Fitting an antibody Fv to a lysine-bearing surface of a Listeria transcriptional regulator

This site posed a mixed chemical problem. Two lysines offered positive charge, but they sat among methionine, isoleucine and tyrosine side chains and beside a loop with polar groups. A binder had to pair charges and satisfy hydrogen bonds while also covering greasy surface. The target was a Listeria transcriptional regulator, possibly just one domain of it. All structures and outcomes here came from predictions of the interface, and none was checked by experiment.

Target sequence: MEFLSNKDICLILRKKQTTAYKIIKSLNEEMVDKGYRIVPGYVNKMYFAKRYNLTIESIDNVLKEVTLNDLQPI

Starting Fv: VH: QVQLQESGPGLVKPSQTLSLTCSFSGFSLSTKGMDVGWIRQPSGKGLEWLAHIDWKDEKDYNPSLKSRLTISKDTSKNQVSLKITSVTAADTAVYFCARGDDKNDAIDDWGQGTLVTVSS VL: DIQMTQSTSSLSASVGDRVTITCRASQDIGIFLSWYQQKPGKAVKLLIYYASRLQSGVPSRFSGSGSGTDYTLTISSLQQEDFATYFCLQSFLLPLTFGQGTKLEIK

In silico complex, binder last:
């Protein structure tokens, strides 16, 4: 359903892009092992939340705050 | 075939430490994706998940009891242990050990349970 | 914590009946729901995982459906051996939490 990009993972976990890429790859390998299709370079939001024991609300709040800051004028 | 069996003291006095052991066969806790956990059921009440330990020795505890719980494993003996400190009558329950697998994110195999009564 | 609610604590039915047991989550748990059967003196048995997938060795008269917050377990034609208590479990977020159970009794 909803997916998280490399940038999203960096923001949520406060990690470098290279670390976020490794995390996405590892989680997608787990999903493939469960018999799910994946989108390379992205991770399923629900699965990421489960694996990191984060609420969907907390993830959305982090991403929403960044978006609102980007849209606000000086 | 996968089998799990709980062993425990039967009767424990208040304020003491409850020690439980799960002995299992038919799988290894060194196998990727495996975990063993503990669930309890007070008489006439629902199931409560307590803790689990996985193949990487990563541990998770129910936050409501976290300060009183310690889970550990001995992979060579196919055993998992749980300790609950400072027990009260509220800890009287049937205690189950059970195997989980990250391939189905469920609790595949359960022991039959062992009754622990906390009484003076 | 995610609360799991089984609104019916007890249900009476006859052999051959179609039976539906429901479970509701306090938030979206996606596919991370499983169903269990508990009988006195026996080990708890996994029936359904990932909301709708039948566990190996479980009769095909058992099925699961639902997503989001509302889930059902269906027994299409009740057999004598199916009289038991049925629990749901969410495995989306820790702590793992169970529904309180629905006892299925012979009418």
């Amino acid at each position: 359903m909803e997916f998280l990009s490399n940038k999203d993972i960096c923001l949520i976990l406060r990690k470098k892009q290279t670390t976020a890429y490794k995390i996405i790859k590892s989680l997608n390998e787990e999903m493939v092992d469960k018999g799910y299709r994946i989108v390379p370079g992205y991770v399923n939001k629900m699965y990421f939340a489960k694996r990191y024991n984060l609420t969907i609300e907390s993830i959305d709040n982090v991403l929403k705050e960044v978006t609102l800051n980007d849209l606000q004028p000086i | 075939q996968v089998q799990l069996q709980e062993s425990g003291p039967g009767l424990v006095k208040p304020s003491q430490t409850l020690s439980l052991t799960c002995s299992f066969s038919g799988f290894s806790l060194s196998t990727k994706g495996m975990d063993v956990g503990w669930i309890r059921q007070p008489s006439g009440k629902g199931l409560e998940w307590l803790a689990h330990i996985d193949w990487k020795d990563e541990k998770d505890y129910n936050p409501s009891l976290k300060s009183r719980l310690t889970i550990s494993k001995d992979t060579s003996k196919n055993q998992v242990s749980l300790k609950i400190t400072s027990v009260t009558a509220a800890d009287t329950a049937v205690y189950f050990c059970a195997r989980g697998d990250d391939k189905n994110d469920a609790i595949d195999d359960w022991g039959q349970g062992t009754l622990v009564t906390v009484s003076s | 914590d995610i609360q799991m609610t089984q609104s019916t604590s007890s249900l009476s039915a006859s052999v051959g009946d179609r039976v539906t047991i429901t479970c509701r989550a306090s938030q979206d748990i996606g596919i991370f729901l499983s169903w269990y059967q508990q009988k006195p003196g026996k080990a708890v048995k996994l029936l359904i995982y990932y909301a709708s997938r039948l566990q190996s060795g479980v009769p095909s008269r058992f099925s699961g459906s639902g997503s989001g917050t509302d889930y059902t377990l269906t027994i299409s034609s009740l057999q004598q051996e199916d009289f038991a208590t049925y629990f749901c479990l969410q495995s989306f977020l820790l702590p793992l939490t169970f529904g309180q159970g629905t006892k299925l009794e012979i009418k």

Numbering runs sequentially along each chain rather than by an antibody scheme. In the starting model, CDR-H3 and CDR-L2 met target Lys34, CDR-L1 lay against target Tyr36, Met46 and Lys50, and CDR-L3 covered the stretch from target Met46 to Ile56. Each variant was built on and compared with the template, meaning the best design up to that point.

Variant 1. Heavy-chain p.Asp102Asn + p.Lys103Gly removed two opposite charges from CDR-H3. Asp102 had made a backbone hydrogen bond to target Lys34, which Lys103 only grazed. The calculation had no real preference, so the template stayed. Asn102 kept the bond and Gly103 remained marginal, suggesting that neither original charge was essential when both went together.

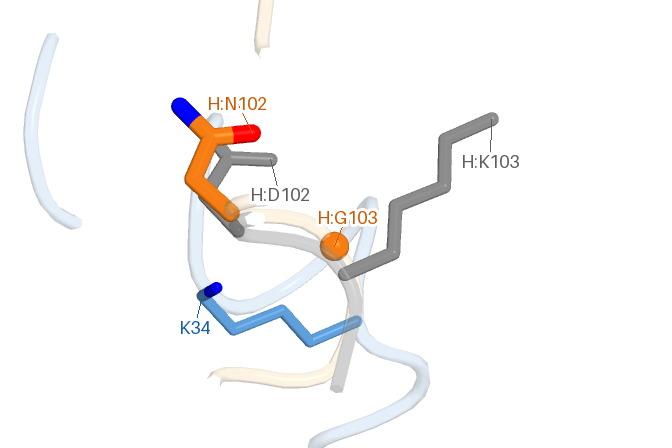
Heavy-chain p.Asp102Asn + p.Lys103Gly near target Lys34, with old side chains in gray, new ones in orange and target residues in blue. In every panel, a dashed line is a polar contact in that particular model; the text goes by what most predictions agree on, which may be fewer bonds.

Variant 2. Light-chain p.Leu93Trp enlarged a CDR-L3 residue that had rested on the target loop at Asn53, Leu54 and Thr55. It was strongly disfavored by the calculation and was dropped. No reliable pose emerged, leaving no new contacts to inspect. A rigid indole was probably too large for the space that leucine filled.

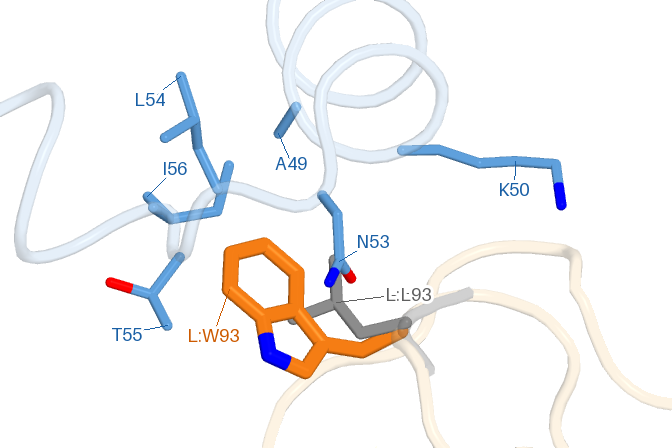
Light-chain p.Leu93Trp overlaid on the template's pose, with target Ala49, Lys50 and Asn53 through Ile56.

Variant 3. Light-chain p.Tyr50Lys + p.Leu94Ile altered two hydrogen-bonding positions. Tyr50 in CDR-L2 had bonded to target Lys34, and Leu94 in CDR-L3 had a backbone bond to target Asn53. The calculation heavily disfavored the pair, and the complex could not be placed with confidence. An amine next to target Lys34 may have been repulsive, or the branching of isoleucine may have disturbed CDR-L3.

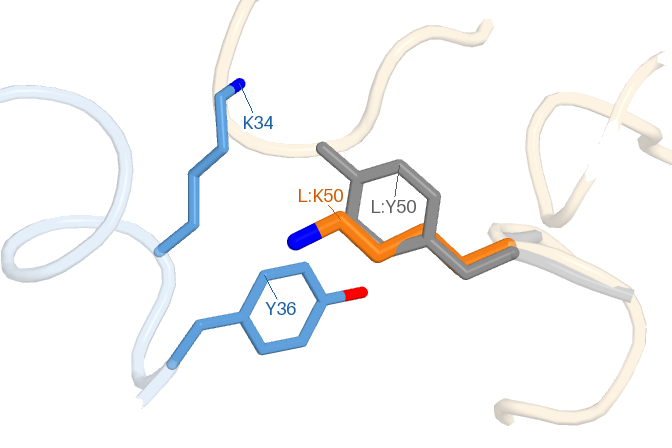
Light-chain p.Tyr50Lys superimposed on the template's pose beside target Lys34 and Tyr36.

Variant 4. Light-chain p.Phe32Trp widened a CDR-L1 ring that had lain against target Lys50. This change was favored by the calculation and entered the template. Trp32 retained that contact and also reached target Met46 and Tyr47 on the same helix. The broader packing probably outweighed the accompanying loss of the hydrogen bond from light-chain Tyr50 to target Lys34.

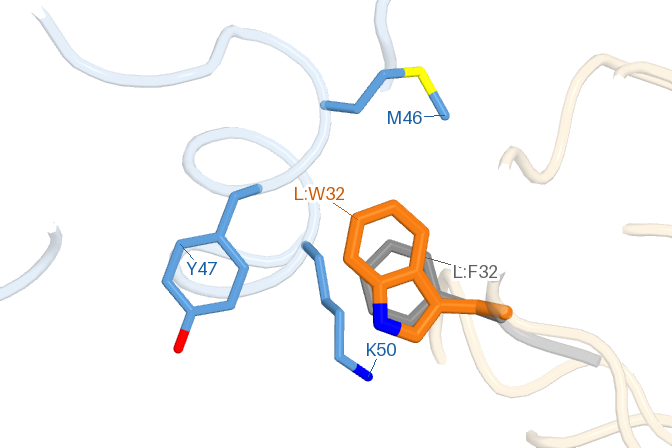
Light-chain p.Phe32Trp with target Met46, Tyr47 and Lys50.

Variant 5. Light-chain p.Trp32Tyr + p.Leu93Phe replaced the indole spanning target Met46, Tyr47 and Lys50, along with the leucine on target Asn53, Leu54 and Thr55. Strongly disfavored, the variant gave no trustworthy pose and was discarded. Tyrosine may have covered less of the helix, and phenylalanine may have crowded the loop, but the two effects could not be separated.

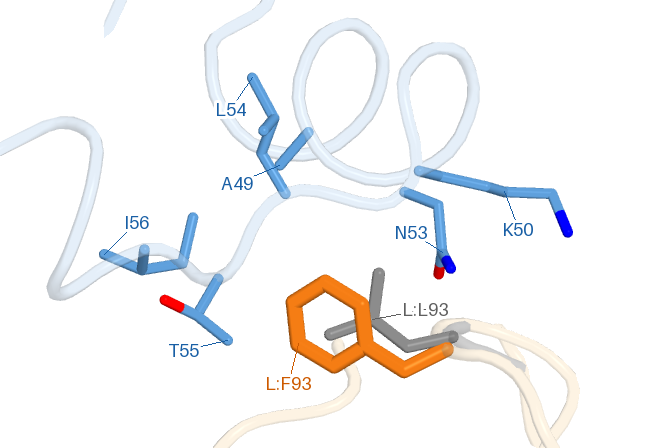
Light-chain p.Leu93Phe placed on the template's pose among target Ala49, Lys50 and Asn53 through Ile56.

Variant 6. Heavy-chain p.Asp105Tyr was combined with light-chain p.Leu93Phe. Asp105 in CDR-H3 had formed salt bridges with target Lys34 and Lys50, while Leu93 lay on the target's Asn53 loop. The calculation disfavored this by a wide margin and found no dependable pose. Losing a carboxylate between two lysines was a plausible cost, although the ring at light-chain 93 could also have been responsible.

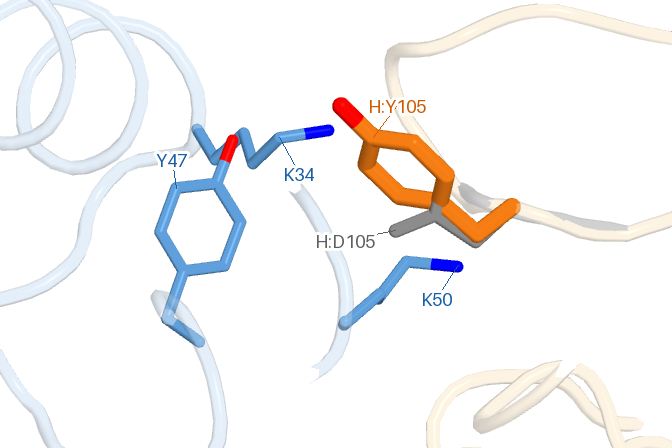
Heavy-chain p.Asp105Tyr overlaid on the template's pose near target Lys34, Tyr47 and Lys50.

Variant 7. Light-chain p.Asp28Lys + p.Ser91Ala reversed a charge in CDR-L1 and removed a hydroxyl in CDR-L3. Asp28 had leaned on target Met46, and Ser91 had a backbone hydrogen bond to target Lys50. The pair was neither favored nor disfavored, and it was not kept. Lys28 only brushed the methionine, while Ala91 preserved the bond, as expected if that bond needed no hydroxyl.

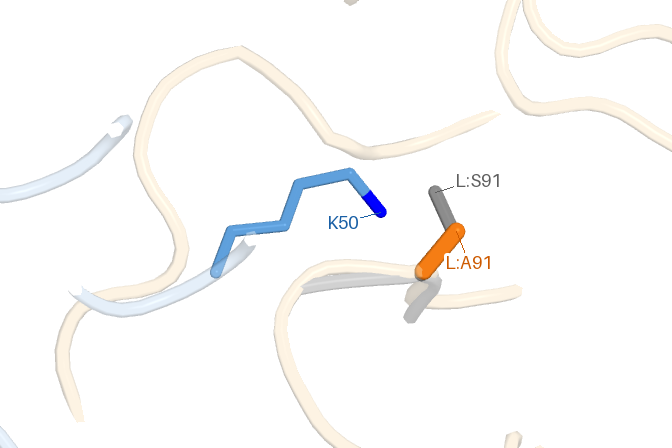
Light-chain p.Ser91Ala next to target Lys50.

Variant 8. Light-chain p.Ile31Val + p.Leu93Ile made two conservative swaps. Ile31 in CDR-L1 had packed against target Tyr36, and Leu93 against target Asn53, Leu54 and Thr55. The result was disfavored by the calculation, so the template stood. Val31 hardly reached the tyrosine, and Ile93 held only Asn53. Shortening one side chain and moving the branch of the other thinned both contacts, and either loss could have mattered.

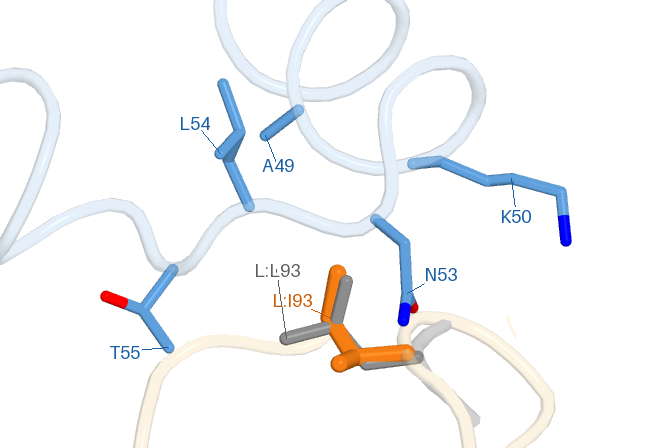
Light-chain p.Leu93Ile with target Ala49, Lys50, Asn53, Leu54 and Thr55.

Variant 9. Light-chain p.Arg53Tyr replaced a CDR-L2 arginine that, in this template, only skimmed target Lys34 and Tyr36. The calculation was essentially indifferent, and the arginine stayed. Tyr53 made no consistent contact with the target, so there had apparently been little to lose and nothing was gained.

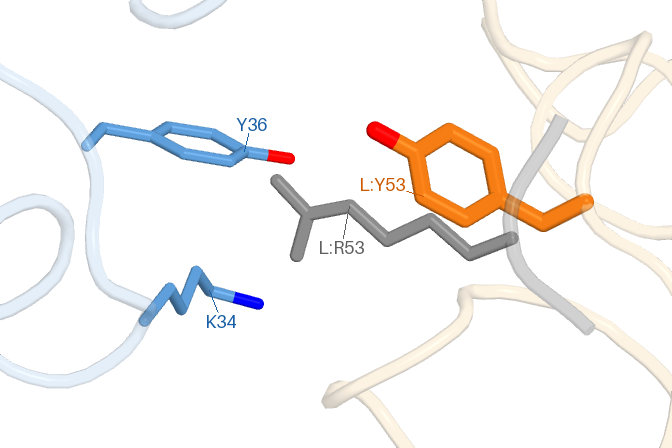
Light-chain p.Arg53Tyr near target Lys34 and Tyr36.

Variant 10. Light-chain p.Ile29Val + p.Gly30Ile altered neighboring CDR-L1 residues, each in faint contact with target Met46. They were sharply disfavored, with no credible pose. Such slight contacts did not explain the result. Glycine may have allowed a loop shape or a close approach that isoleucine could not, or residue 29 may have supported the loop from within.

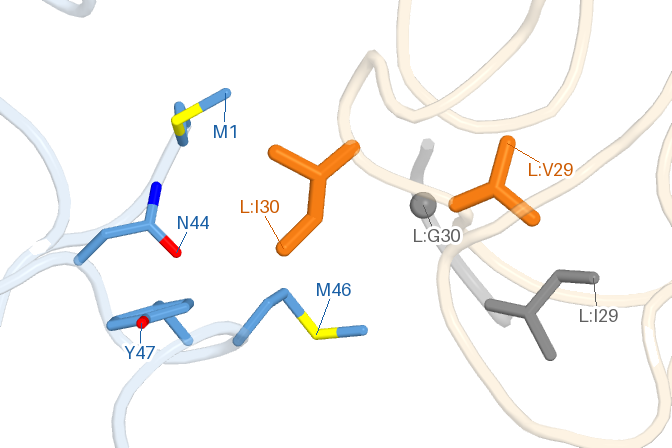
Light-chain p.Ile29Val + p.Gly30Ile with target Met1, Asn44, Met46 and Tyr47.

Variant 11. Heavy-chain p.Asp102Tyr came with light-chain p.Phe92Leu. Asp102 had its backbone bond to target Lys34, and Phe92 in CDR-L3 had covered target Met46, Ala49, Lys50 and Ile56. The calculation disfavored the combination, and it was set aside. Tyr102 kept the backbone bond and added a hydrogen bond to target Asp33, but Leu92 touched only Met46. Uncovering that largely hydrophobic patch probably cost more than the new bond returned.

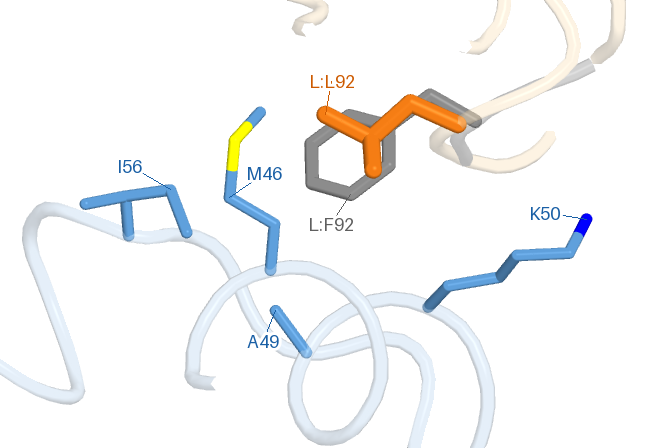
Light-chain p.Phe92Leu against target Met46, Ala49, Lys50 and Ile56.

Variant 12. Light-chain p.Asp28Phe put an aromatic ring where aspartate had rested on target Met46. It was strongly disfavored by the calculation, and the pose became uncertain. Since lysine had been tolerated here in variant 7, lost negative charge was an unlikely explanation. The position more probably suited a polar side chain than a bulky hydrophobic ring.

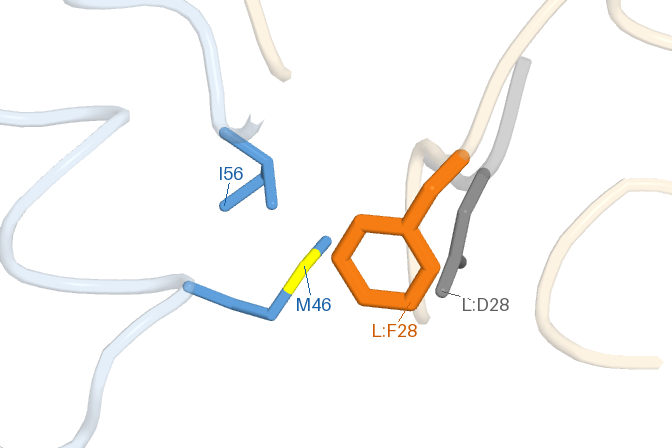
Light-chain p.Asp28Phe superimposed on the template's pose beside target Met46 and Ile56.

Variant 13. Light-chain p.Ile31Asp + p.Leu94Tyr replaced the isoleucine against target Tyr36 and the leucine with a backbone bond to target Asn53. The calculation favored the pair, and both changes were carried forward. Asp31 hydrogen-bonded to Tyr36, while Tyr94 kept the backbone bond and added packing on Asn53. In the light chain's CDR-L2, Tyr50 gave up its packing on target Tyr36 to lie against and bond with target Lys34, and Arg53 bonded to that lysine's backbone. The richer polar network probably helped, though neither change was tested alone.

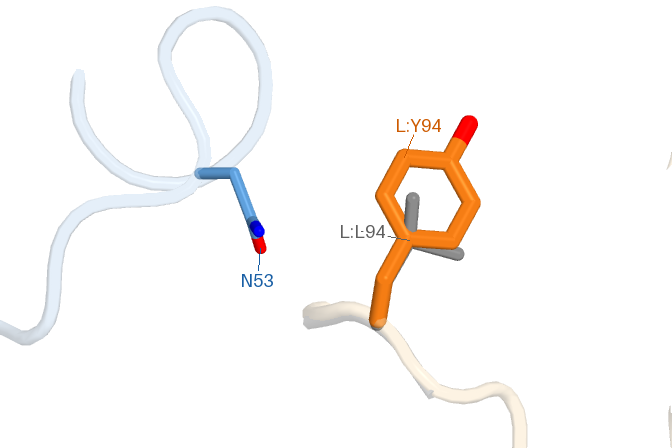
Light-chain p.Leu94Tyr with target Asn53.

Variant 14. Light-chain p.Arg53Asn shortened the arginine that now bonded to the backbone of target Lys34. This was heavily disfavored and yielded no reliable pose. Asparagine was probably too short to maintain the bond. The contrast with variant 9 suggested that the position mattered once the arginine had a partner, although the replacement residues also differed.

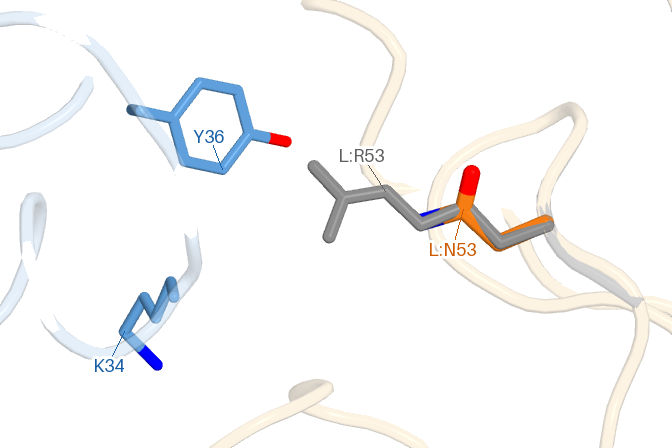
Light-chain p.Arg53Asn overlaid on the template's pose near target Lys34 and Tyr36.

Variant 15. Light-chain p.Arg53Leu + p.Leu93Phe removed the same arginine from the backbone of target Lys34, plus the leucine then touching target Asn53 and Thr55. The calculation strongly disfavored the variant and could not settle on a pose. A leucine side chain could not donate the arginine's hydrogen bond. Phenylalanine at 93 was again suspect, but it had never appeared without another change.

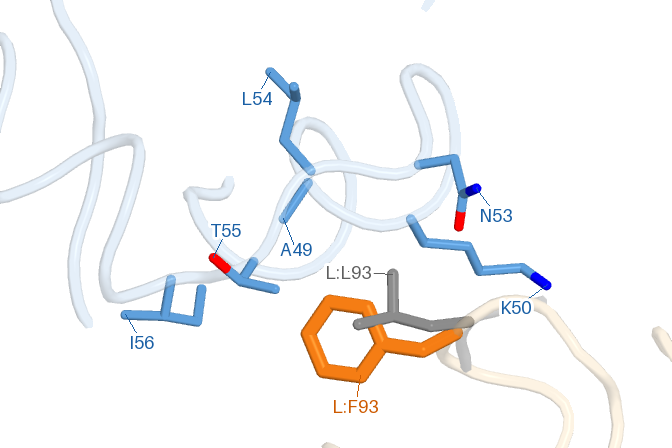
Light-chain p.Leu93Phe placed on the template's pose with target Ala49, Lys50 and Asn53 through Ile56.

Variant 16. Heavy-chain p.Asp60Tyr accompanied light-chain p.Tyr50Arg. Asp60 in CDR-H2 had no regular target contact, whereas Tyr50 had bonded to and packed against target Lys34. The pair was strongly favored by the calculation and became the template. Arg50 hydrogen-bonded to target Tyr36 and the Lys34 backbone, and also lay against Tyr36. Light-chain Trp32 gained a bond to that tyrosine too. Light-chain Arg53 lost its backbone bond, and heavy-chain Asp105 lost its packing on target Lys50 but kept its salt bridges. A flat guanidinium with several donors could plausibly do what the lysine of variant 3 could not. Tyr60 still made no steady contact, though an indirect contribution could not be excluded.

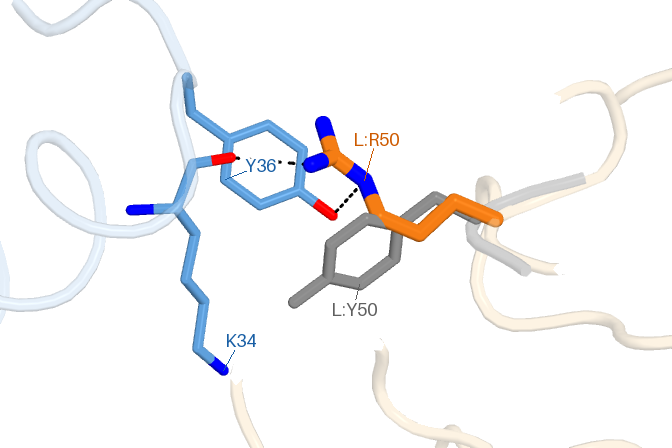
Light-chain p.Tyr50Arg with target Lys34 and Tyr36.

Variant 17. Light-chain p.Gly30Asp + p.Arg50Thr replaced the glycine grazing target Met46 and the arginine linking target Tyr36 to the Lys34 backbone. The calculation disfavored them severely, leaving no convincing pose, and neither was kept. Threonine probably lacked the reach to bridge those residues. A side chain at 30 may also have been unwelcome, as suspected in variant 10.

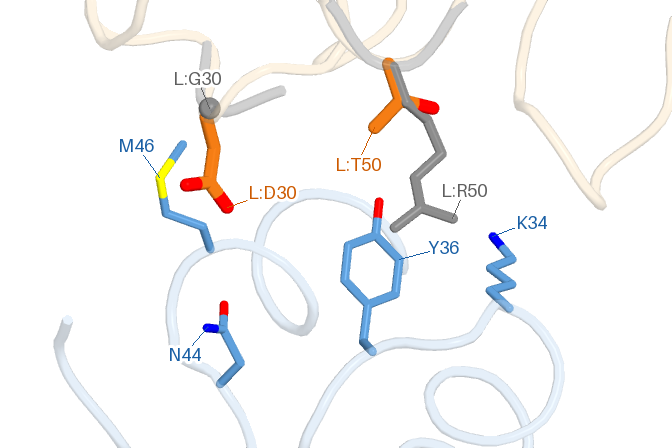
Light-chain p.Gly30Asp + p.Arg50Thr superimposed on the template's pose near target Lys34, Tyr36, Asn44 and Met46.

The best design overall was variant 16, which carried heavy-chain p.Asp60Tyr and light-chain p.Ile31Asp + p.Phe32Trp + p.Tyr50Arg + p.Leu94Tyr. It was strongly favored over the starting Fv, and its interface was predicted with confidence.

Final Fv: VH: QVQLQESGPGLVKPSQTLSLTCSFSGFSLSTKGMDVGWIRQPSGKGLEWLAHIDWKDEKYYNPSLKSRLTISKDTSKNQVSLKITSVTAADTAVYFCARGDDKNDAIDDWGQGTLVTVSS VL: DIQMTQSTSSLSASVGDRVTITCRASQDIGDWLSWYQQKPGKAVKLLIYRASRLQSGVPSRFSGSGSGTDYTLTISSLQQEDFATYFCLQSFLYPLTFGQGTKLEIK

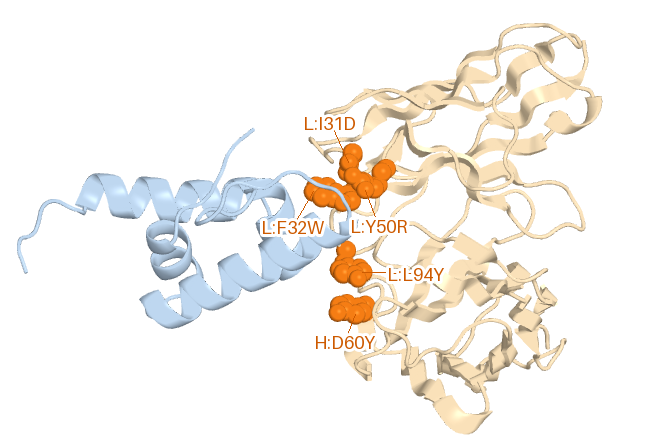
The whole final complex, with the target in pale blue, the binder in pale orange and side chains that differ from the start as orange spheres.

For this target, the predictions favored broad aromatic cover on the helix from Met46 to Lys50. Light-chain Trp32, the only gain isolated by a single change, spanned target Met46, Tyr47 and Lys50, while light-chain Phe92 extended the cover to target Ala49 and Ile56. The target loop from Asn53 to Thr55 was best matched by light-chain Leu93, with Tyr94 alongside.

Around target Lys34 and Tyr36, the favored design used hydrogen-bonding side chains: an acceptor at light-chain 31 (Asp) and a long donor at light-chain 50 (Arg). Heavy-chain Asp105 paired with both target lysines. Heavy-chain 102 and light-chain 91 bonded through backbone and appeared more permissive.

The predictions argued against aromatic rings at light-chain 28 and 93, and against shortening light-chain Arg53 while it held a hydrogen bond. On the weaker evidence of paired changes, they also discouraged replacing light-chain Gly30, shrinking light-chain 32 or 92, putting lysine or threonine at light-chain 50, and removing the carboxylate at heavy-chain 105.